# Antibody variants against proteasome assembly chaperone 3

Target, proteasome assembly chaperone 3: MNSPNGFFQKLVNLEGRNFSLNIQKFENGYFISVSEGSNKIGSMVASMATGPTPVTTTIIPSKTDSLFLKLIAEQISIRVRGIVLVSAFIQKELGSNTAKDLMSEIMETVENE

Starting antibody Fv, numbered sequentially along each chain: VH: QVQLVQSGAEVKKPGASVKVSCKAFGYTSTRYFRHWVRQAPGQGLEWVGWISMRVGLLNYAQKFQGRVTMTRDTSISTAYMELSRLRSDDTAVYYCARLREEDHVIAIWGQGTMVTVSS VL: DIQMTQSPSSVSASVGDRVTIACRASESIDSDLNWYQQRPGKAPQLLIYAATNLESGVPSRFSGSGSGTDFTLTINSLQPEDFATYYCQQDWSLLYTFGGGTKLEIK

In silico complex, binder last:
């Protein structure tokens, strides 16, 4: 599936919450944004996997969603062997149900792109 | 009805690795997460981690980070857990478990696999 | 990690007794608390999910209550088959954790 300029947008409703996924593909990686309600930059993690072990850095820490961001950034960077930046603006703690479903939607989008 | 069937008991020496399998039978979906939980003799339940059968995402308890590897083969509805650099305190029954579709509640358990680590 | 503390660690009781088991989370887990029963040599079985909901096929003498950090499992009028170990478990976090267990023994 090709989007103009390698950009993909998706609205996802999970357990009554609405999320906007914005995914920009680059030749060497991805910028990924998840926002709830407002289109804002939130907590931010970067990861790079030029070999089998990723290097991950927290840029803007999250009190509530740090594991979600880390899991997504790291595992995408390993699979695409590239640089991944993930931003999440989340209004309320995700909880495991919503987090797992949201991660699955993001991962599938990247794998299909 | 869904059933989880695990591989048989294992006896290992310290320093070795073990790989336990967990195959789902009956109606199954790749959308489920497969969890691994262990129980040392006379002890409580200890969560090891989960793997997404759908997309292969992983999450391990910190205690096992670096020693556990979870994989899956969706073509045969099977999840695997490999634990390396075994120690005597890894002696336990290892359970696989699956969530209900409508929520992330662990409801379906395998029969357990006894792993014994002794000299 | 969210720590789950169960009390008591063991209970000695008679058939017909009412037993209450407590579970405390180190931080709020909303109502994302499950209770399991485990008989010796068997895999755990789900009793109660989302703090208060009885799993299908579980006798009505079992009930769960609580939210936030403090939760309770109550067994009214104990039966011989209820002598087992009980575990609470939170699924609010991506890092699942179990309580230490409560062993219910016949007096």
């Amino acid at each position: 599936m090709n989007s103009p300029n390698g950009f993909f947008q998706k609205l996802v409703n999970l357990e009554g919450r609405n999320f906007s996924l914005n995914i920009q593909k680059f030749e060497n990686g991805y910028f990924i944004s998840v926002s709830e309600g407002s289109n804002k930059i939130g907590s931010m993690v970067a990861s790079m996997a030029t070999g089998p072990t990723p290097v991950t850095t927290t840029i803007i820490p999250s009190k509530t969603d740090s594991l979600f961001l880390k899991l997504i950034a790291e595992q995408i960077s390993i699979r695409v062997r590239g640089i991944v930046l993930v931003s999440a603006f989340i209004q309320k703690e995700l909880g495991s149900n919503t987090a797992k479903d949201l991660m699955s939607e993001i991962m599938e989008t990247v794998e299909n792109e | 009805q869904v059933q989880l069937v695990q591989s048989g008991a294992e006896v290992k020496k310290p320093g070795a690795s073990v790989k336990v399998s967990c195959k789902a039978f009956g109606y199954t979906s790749t959308r489920y997460f497969r969890h691994w939980v262990r129980q040392a003799p006379g002890q409580g339940l200890e969560w090891v981690g989960w793997i997404s059968m759908r997309v292969g995402l992983l999450n391990y308890a910190q205690k096992f980070q670096g020693r556990v590897t979870m994989t899956r083969d969706t073509s045969i509805s099977t999840a695997y857990m490999e634990l390396s650099r075994l120690r005597s305190d890894d002696t336990a029954v290892y359970y696989c478990a699956r969530l209900r579709e409508e929520d992330h509640v662990i409801a379906i358990w395998g029969q357990g696999t006894m792993v014994t680590v002794s000299s | 990690d969210i720590q789950m503390t169960q009390s008591p660690s063991s209970v000695s009781a008679s058939v017909g007794d009412r037993v209450t088991i407590a579970c405390r989370a180190s931080e709020s887990i909303d109502s994302d608390l499950n209770w399991y029963q485990q008989r010796p040599g068997k895999a755990p079985q789900l009793l109660i999910y989302a703090a208060t909901n009885l799993e299908s096929g579980v006798p009505s003498r079992f009930s769960g209550s609580g939210s936030g950090t403090d939760f309770t499992l109550t067994i009214n009028s104990l039966q011989p088959e209820d002598f087992a170990t009980y575990y609470c478990q939170q699924d609010w976090s991506l890092l699942y954790t179990f309580g230490g267990g409560t062993k219910l023994e016949i007096k």

Every structure and outcome here is a computer prediction, and none has been measured in a lab.

## Round 1

Q: Heavy-chain Trp50 rests against target Leu71, Lys100 and Met103. Does changing tryptophan 50 to glutamine make the association less stable?

A: Yes, the predicted association is far less stable, and the starting design remains the parent, the best design so far. The variant has no reliable pose. Glutamine probably cannot replace the broad ring that covers the target's leucine, methionine and lysine stem.

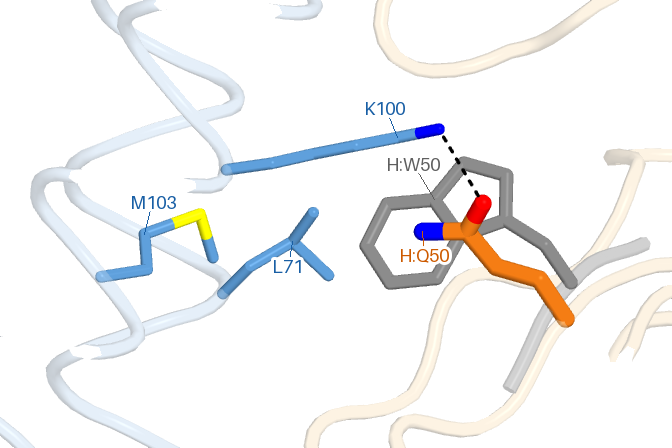
Heavy-chain tryptophan 50 (gray) to glutamine (orange), with target Leu71, Lys100 and Met103 in blue. Here and below, any dashes link polar atoms that lie close in one sampled model; some don't hold up in repeat predictions, and the text doesn't count them.

## Round 2

Q: Heavy-chain His104 touches target Asn97, and light-chain Tyr96 hydrogen-bonds to target Lys100. Is changing histidine 104 to alanine and tyrosine 96 to arginine helpful, harmful or neutral?

A: It hurts predicted binding badly, so the parent stays. The new contacts are uncertain. Alanine offers less surface, and arginine may repel target Lys100, but the two effects cannot be separated.

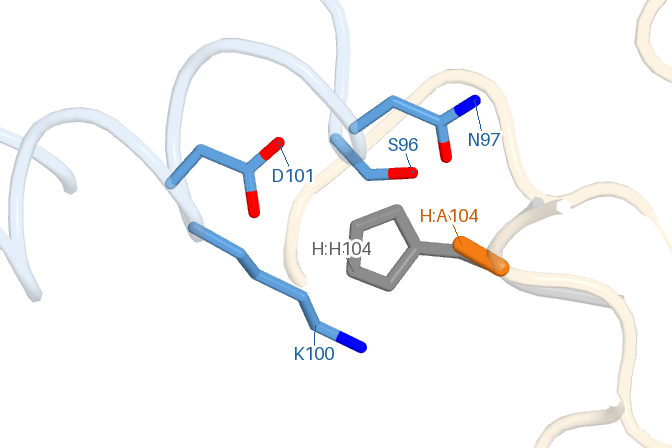
Heavy-chain histidine 104 to alanine, overlaid on the parent's pose beside target Ser96, Asn97, Lys100 and Asp101.

## Round 3

Q: Heavy-chain Phe33 lies against target Lys100, and the backbone of light-chain Asp91 hydrogen-bonds to target Ser96. Does changing phenylalanine 33 to arginine and aspartate 91 to proline compromise binding relative to the parent?

A: Yes, it severely compromises predicted binding, and the pair is dropped. No dependable pose emerges. A positive charge beside the lysine could be responsible, as could a proline that distorts the light-chain loop.

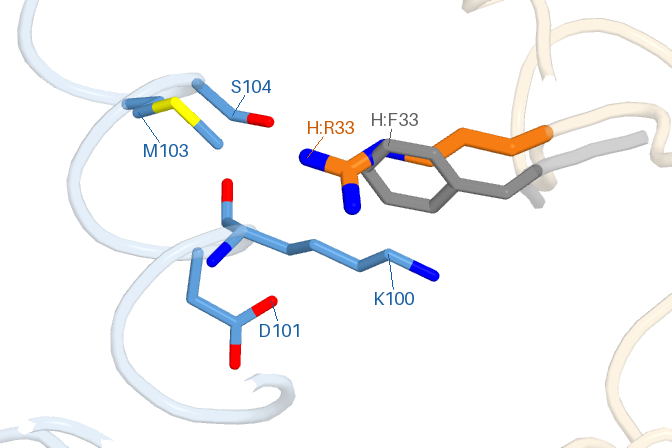
Heavy-chain phenylalanine 33 to arginine, overlaid on the parent's pose beside target Lys100, Asp101, Met103 and Ser104.

## Round 4

Q: Heavy-chain Val55 touches target Met107 and Glu108, and its backbone hydrogen-bonds to target Arg79. Light-chain Ser93 grazes target Ser96. Does changing valine 55 to threonine and serine 93 to phenylalanine destabilize the association?

A: Yes, the computed association is much less stable, and the parent stands. The antibody cannot be placed with confidence. Threonine may bring a hydroxyl into a partly greasy contact, or phenylalanine may crowd the light-chain loop.

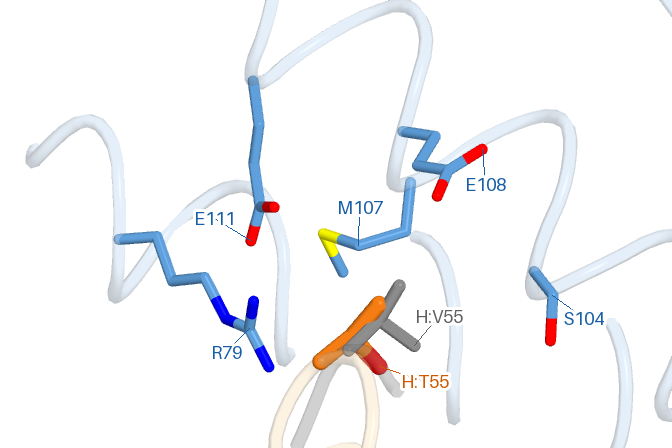
Heavy-chain valine 55 to threonine, overlaid on the parent's pose near target Arg79, Met107 and Glu108.

## Round 5

Q: The ring of heavy-chain Phe33 leans on target Lys100. How does phenylalanine 33 to tyrosine rate: helpful, harmful or neutral?

A: It is about neutral in the prediction, so phenylalanine stays. Tyrosine preserves the packing and adds hydrogen bonds to target Ser104 and the backbone of target Lys100. These may only repay the cost of taking the hydroxyl out of water.

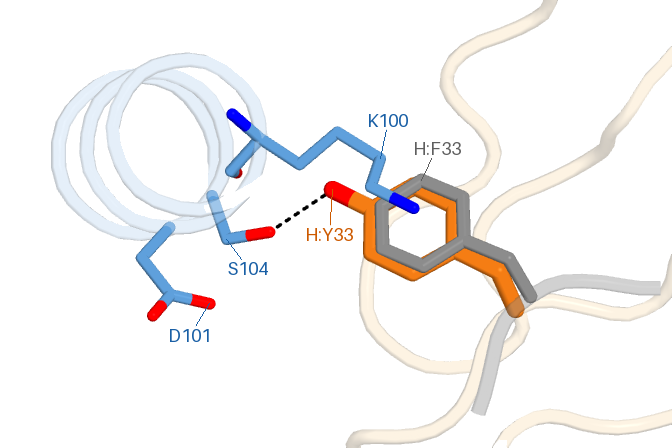
Heavy-chain phenylalanine 33 to tyrosine, with target Lys100, Asp101 and Ser104.

## Round 6

Q: Target Lys100 touches heavy-chain Phe33 and hydrogen-bonds to light-chain Tyr96. Does changing phenylalanine 33 to valine and tyrosine 96 to phenylalanine compromise binding?

A: Yes, predicted binding suffers greatly, and neither substitution is kept. There is no trustworthy pose, but the target lysine presumably loses both an aromatic cover and a hydroxyl partner. Either loss might dominate.

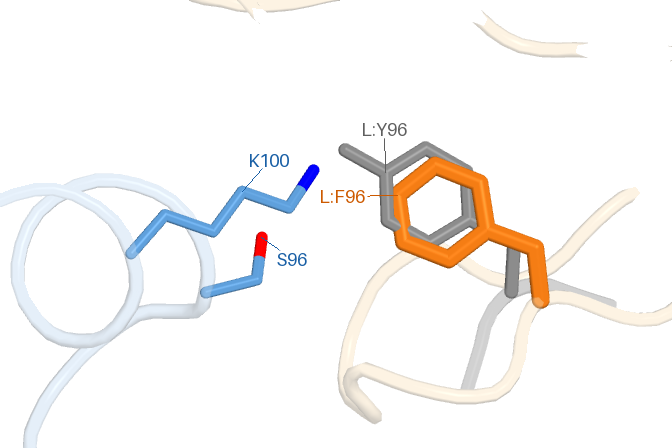
Light-chain tyrosine 96 to phenylalanine, with target Ser96 and Lys100.

## Round 7

Q: Neither heavy-chain Thr30 nor light-chain Asp30 contacts the target consistently. Does changing threonine 30 to asparagine and aspartate 30 to arginine make the association less stable?

A: No, the predicted association becomes far more stable, and this variant is the new parent. Heavy-chain Asn30 makes no lasting contact, while light-chain Arg30 just reaches target Glu93. Replacing a negative charge with a positive one near that glutamate plausibly helps, though neither substitution is tested alone.

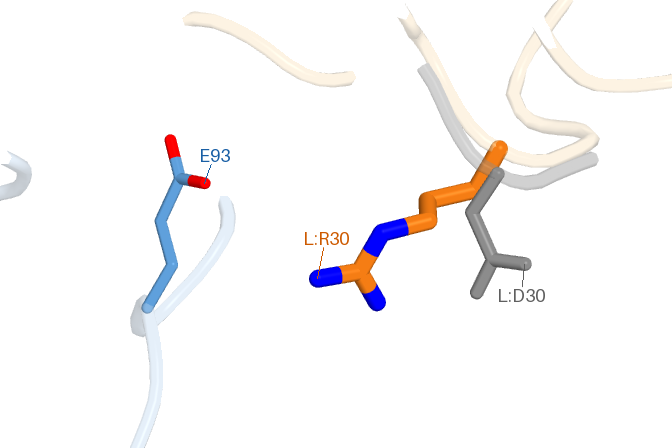
Light-chain aspartate 30 to arginine, with target Glu93.

## Round 8

Q: Heavy-chain Arg34 has no regular target contact, and the backbone of heavy-chain Leu58 hydrogen-bonds to target Gln75. Does changing arginine 34 to methionine and leucine 58 to valine help, hurt or make no difference?

A: It helps predicted binding, and both substitutions pass into the parent. Heavy-chain Val58 keeps the backbone bond, heavy-chain Met34 gains no steady contact, and light-chain Trp92 loses a hydrogen bond to target Glu93. The contacts do not explain the gain.

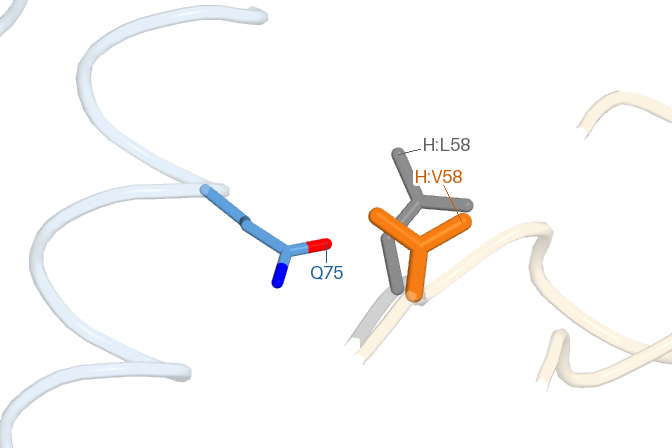
Heavy-chain leucine 58 to valine, with target Gln75.

## Round 9

Q: Target Ser96 hydrogen-bonds to the backbone of light-chain Asp91 and brushes light-chain Ser93. Does changing aspartate 91 to glutamine and serine 93 to tyrosine compromise binding?

A: Yes, modelled binding is far worse, so the parent is unchanged. Light-chain Gln91 keeps the backbone bond. Light-chain Tyr93 hydrogen-bonds to the backbones of target Thr64 and Phe68 and, through its own backbone, to target Ser96. Target Lys100 gains contact with light-chain Leu94 but loses its bond to heavy-chain His35. The larger residues may shift the fit at a cost that the added bonds cannot cover.

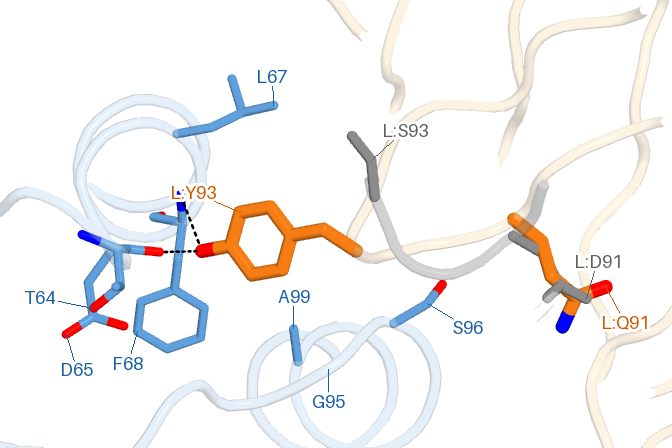
Light-chain serine 93 to tyrosine and aspartate 91 to glutamine, near target Thr64, Phe68 and Ser96.

## Round 10

Q: Heavy-chain Phe33 covers target Lys100, while heavy-chain Gly56 skims target Gln75 and Arg79. Does changing phenylalanine 33 to glutamine and glycine 56 to tyrosine destabilize the association?

A: Yes, predicted stability falls sharply, and the pair is discarded. Heavy-chain Gln33 touches and hydrogen-bonds to target Lys100, and the backbone of heavy-chain Tyr56 bonds to target Glu111. Despite some added packing, heavy-chain His35, Val55 and His104 lose hydrogen bonds to target Lys100, Arg79 and Asp101, respectively. This suggests a disturbance across the heavy-chain loops.

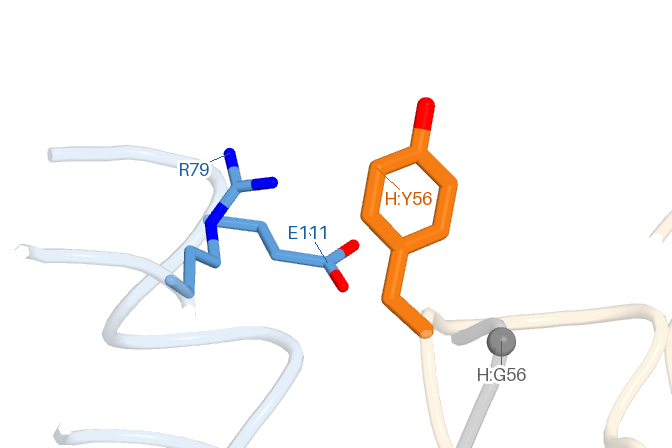
Heavy-chain glycine 56 to tyrosine, with target Arg79 and Glu111.

## Round 11

Q: Heavy-chain Gly56 makes only glancing contact with target Gln75 and Arg79. Does glycine 56 to proline compromise binding?

A: No, predicted binding roughly matches that of the parent, which is retained. Proline nestles against target Arg79, Met107 and Glu111, and the light chain gains contacts with target Glu93 and Lys100. However, heavy-chain Val55 loses its bond to target Arg79, and heavy-chain Leu57 its packing against target Gln75. Gains and losses appear to cancel.

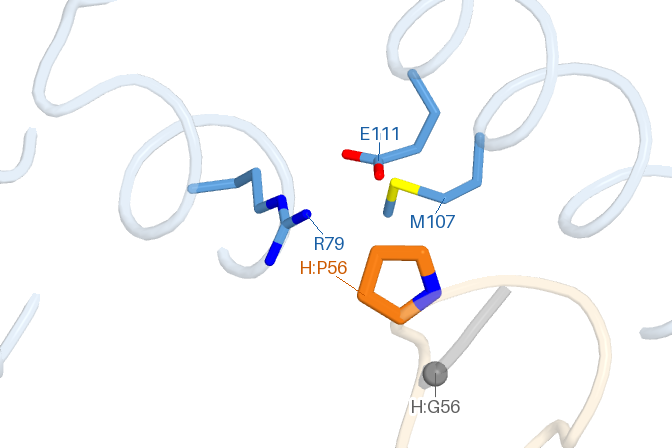
Heavy-chain glycine 56 to proline, with target Arg79, Met107 and Glu111.

## Round 12

Q: Heavy-chain Leu99 has no persistent contact with the target. Is leucine 99 to glutamate helpful, harmful or neutral?

A: It helps predicted binding, and the variant becomes the parent. Heavy-chain Glu99 forms a salt bridge with target Lys100, which loses its bond to heavy-chain His35 and gains contact with light-chain Leu94. The backbone of heavy-chain Asp103 also bonds to target Asn97. A charged partner probably suits the lysine better than the histidine does.

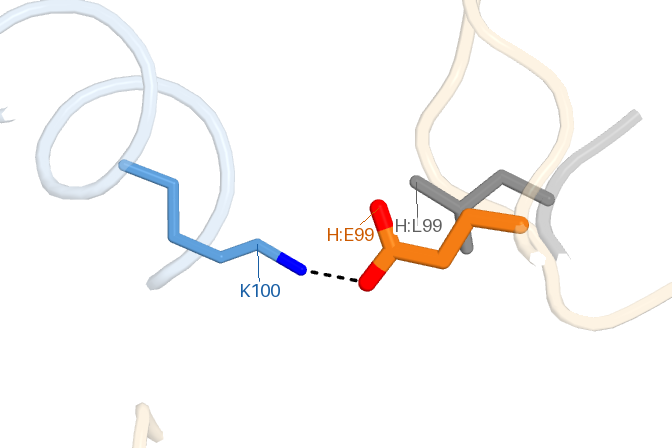
Heavy-chain leucine 99 to glutamate, with target Lys100.

## Round 13

Q: Heavy-chain Phe33 meets target Lys100, and light-chain Leu94 sits among target Leu67, Phe68, Ser96, Ala99, Lys100 and Met103. Does changing phenylalanine 33 to isoleucine and leucine 94 to arginine make the association less stable?

A: Yes, it is predicted to be far less stable, so the parent stays. Isoleucine still touches the lysine, but arginine retains only target Leu67 and Phe68. New contacts elsewhere with target Ser96 and Ser104 do not compensate. The mostly hydrophobic pocket likely disfavors a charge, although losing the aromatic ring may also matter.

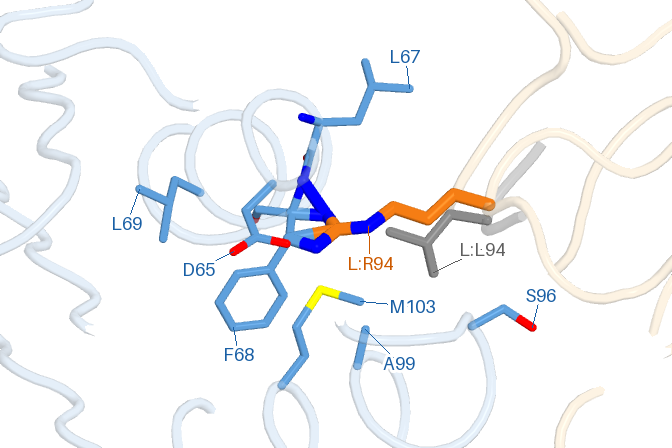
Light-chain leucine 94 to arginine, near target Leu67, Phe68, Ser96, Ala99 and Met103.

## Round 14

Q: Light-chain Tyr96 hydrogen-bonds to target Lys100. Does tyrosine 96 to glutamate help, hurt or make no difference?

A: It makes little predicted difference, and tyrosine remains. Glutamate forms a salt bridge with the lysine, but light-chain Asp91 loses its bond to target Ser96, and light-chain Leu94 slips off the lysine. With heavy-chain Glu99 already present, another acid may add too little to outweigh these losses.

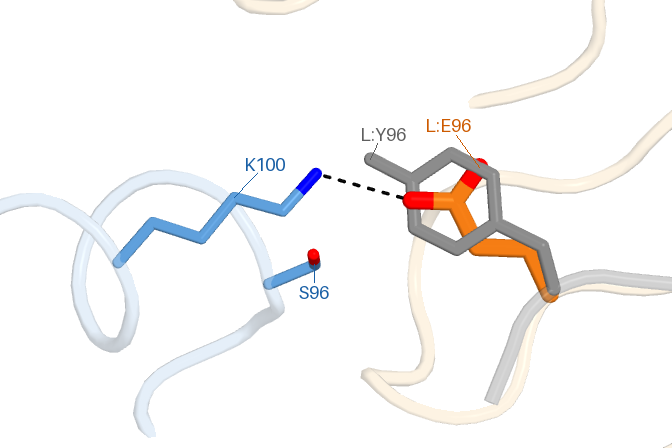
Light-chain tyrosine 96 to glutamate, with target Ser96 and Lys100.

## Round 15

Q: Heavy-chain Gly56 lightly touches target Gln75 and Arg79, and the backbone of heavy-chain Val58 bonds to that glutamine. Does changing glycine 56 to arginine and valine 58 to proline compromise binding?

A: No, computed binding about matches the parent's, and the pair is not adopted. Heavy-chain Arg56 bonds through its backbone to target Glu111 but lies near the like charge of target Arg79. Proline, which has no amide hydrogen, simply rests on target Gln75. Heavy-chain Val55 trades its bond to target Arg79 for contact with target Glu111. The exchanges seem to balance.

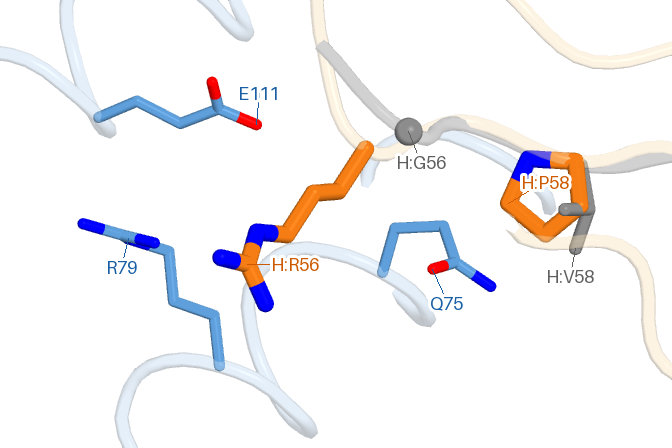
Heavy-chain glycine 56 to arginine and valine 58 to proline, with target Gln75, Arg79 and Glu111.

## Round 16

Q: Heavy-chain Phe33 contacts target Lys100, and heavy-chain Leu57 lies on target Gln75 and Met103. Is changing phenylalanine 33 to glutamine and leucine 57 to tyrosine helpful, harmful or neutral?

A: It hurts predicted binding, and the parent stands. Glutamine still touches the lysine, and tyrosine adds target Met107 to the leucine's contacts, but heavy-chain Trp50 loses target Met103. Tyrosine may crowd the tryptophan, or glutamine may cover the lysine less well than a ring.

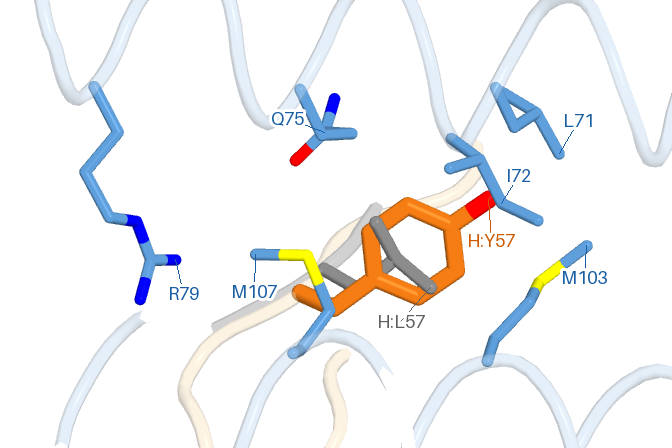
Heavy-chain leucine 57 to tyrosine, near target Leu71, Gln75, Met103 and Met107.

## What this target wants from a binder

The best design comes from round 12 and is predicted to bind far better than the start. It carries heavy-chain threonine 30 to asparagine, arginine 34 to methionine, leucine 58 to valine and leucine 99 to glutamate, plus light-chain aspartate 30 to arginine.

Final design: VH: QVQLVQSGAEVKKPGASVKVSCKAFGYTSNRYFMHWVRQAPGQGLEWVGWISMRVGLVNYAQKFQGRVTMTRDTSISTAYMELSRLRSDDTAVYYCAREREEDHVIAIWGQGTMVTVSS VL: DIQMTQSPSSVSASVGDRVTIACRASESIRSDLNWYQQRPGKAPQLLIYAATNLESGVPSRFSGSGSGTDFTLTINSLQPEDFATYYCQQDWSLLYTFGGGTKLEIK

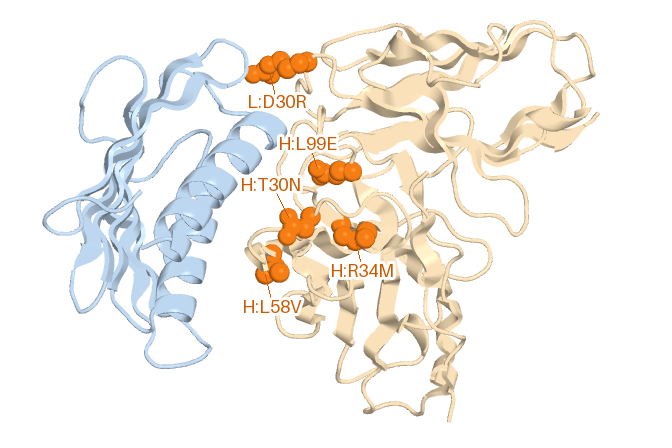
The final complex, with the target pale blue, the binder pale orange and side chains that differ from the start as orange spheres.

The predictions favor surrounding target Lys100 with an aromatic ring at heavy-chain 33, tryptophan at heavy-chain 50, glutamate at heavy-chain 99 and a hydrogen-bond acceptor, tyrosine or glutamate, at light-chain 96. Against the helical surface of target Leu67, Phe68, Met103 and Met107, they favor aliphatic side chains: light-chain Leu94 and heavy-chain Val55 and Leu57.

At the rim, they favor positive charges facing target acids. In the final model, light-chain Arg30 forms a salt bridge with target Glu93, and heavy-chain Arg31 and Arg54 pair with target Glu108. The antibody's backbone adds hydrogen bonds to target Gln75, Arg79, Ser96 and Asn97, and heavy-chain 56 and 58 tolerate some variety.

The clearest thing to avoid is trading heavy-chain Trp50 for a smaller polar residue such as glutamine. Less certainly, because these substitutions come in pairs, the predictions disfavor nonaromatic residues at heavy-chain 33, bulky rings at light-chain 93, and arginine beside target Lys100 or in the hydrophobic pocket. Extra hydrogen bonds alone do not ensure better predicted binding.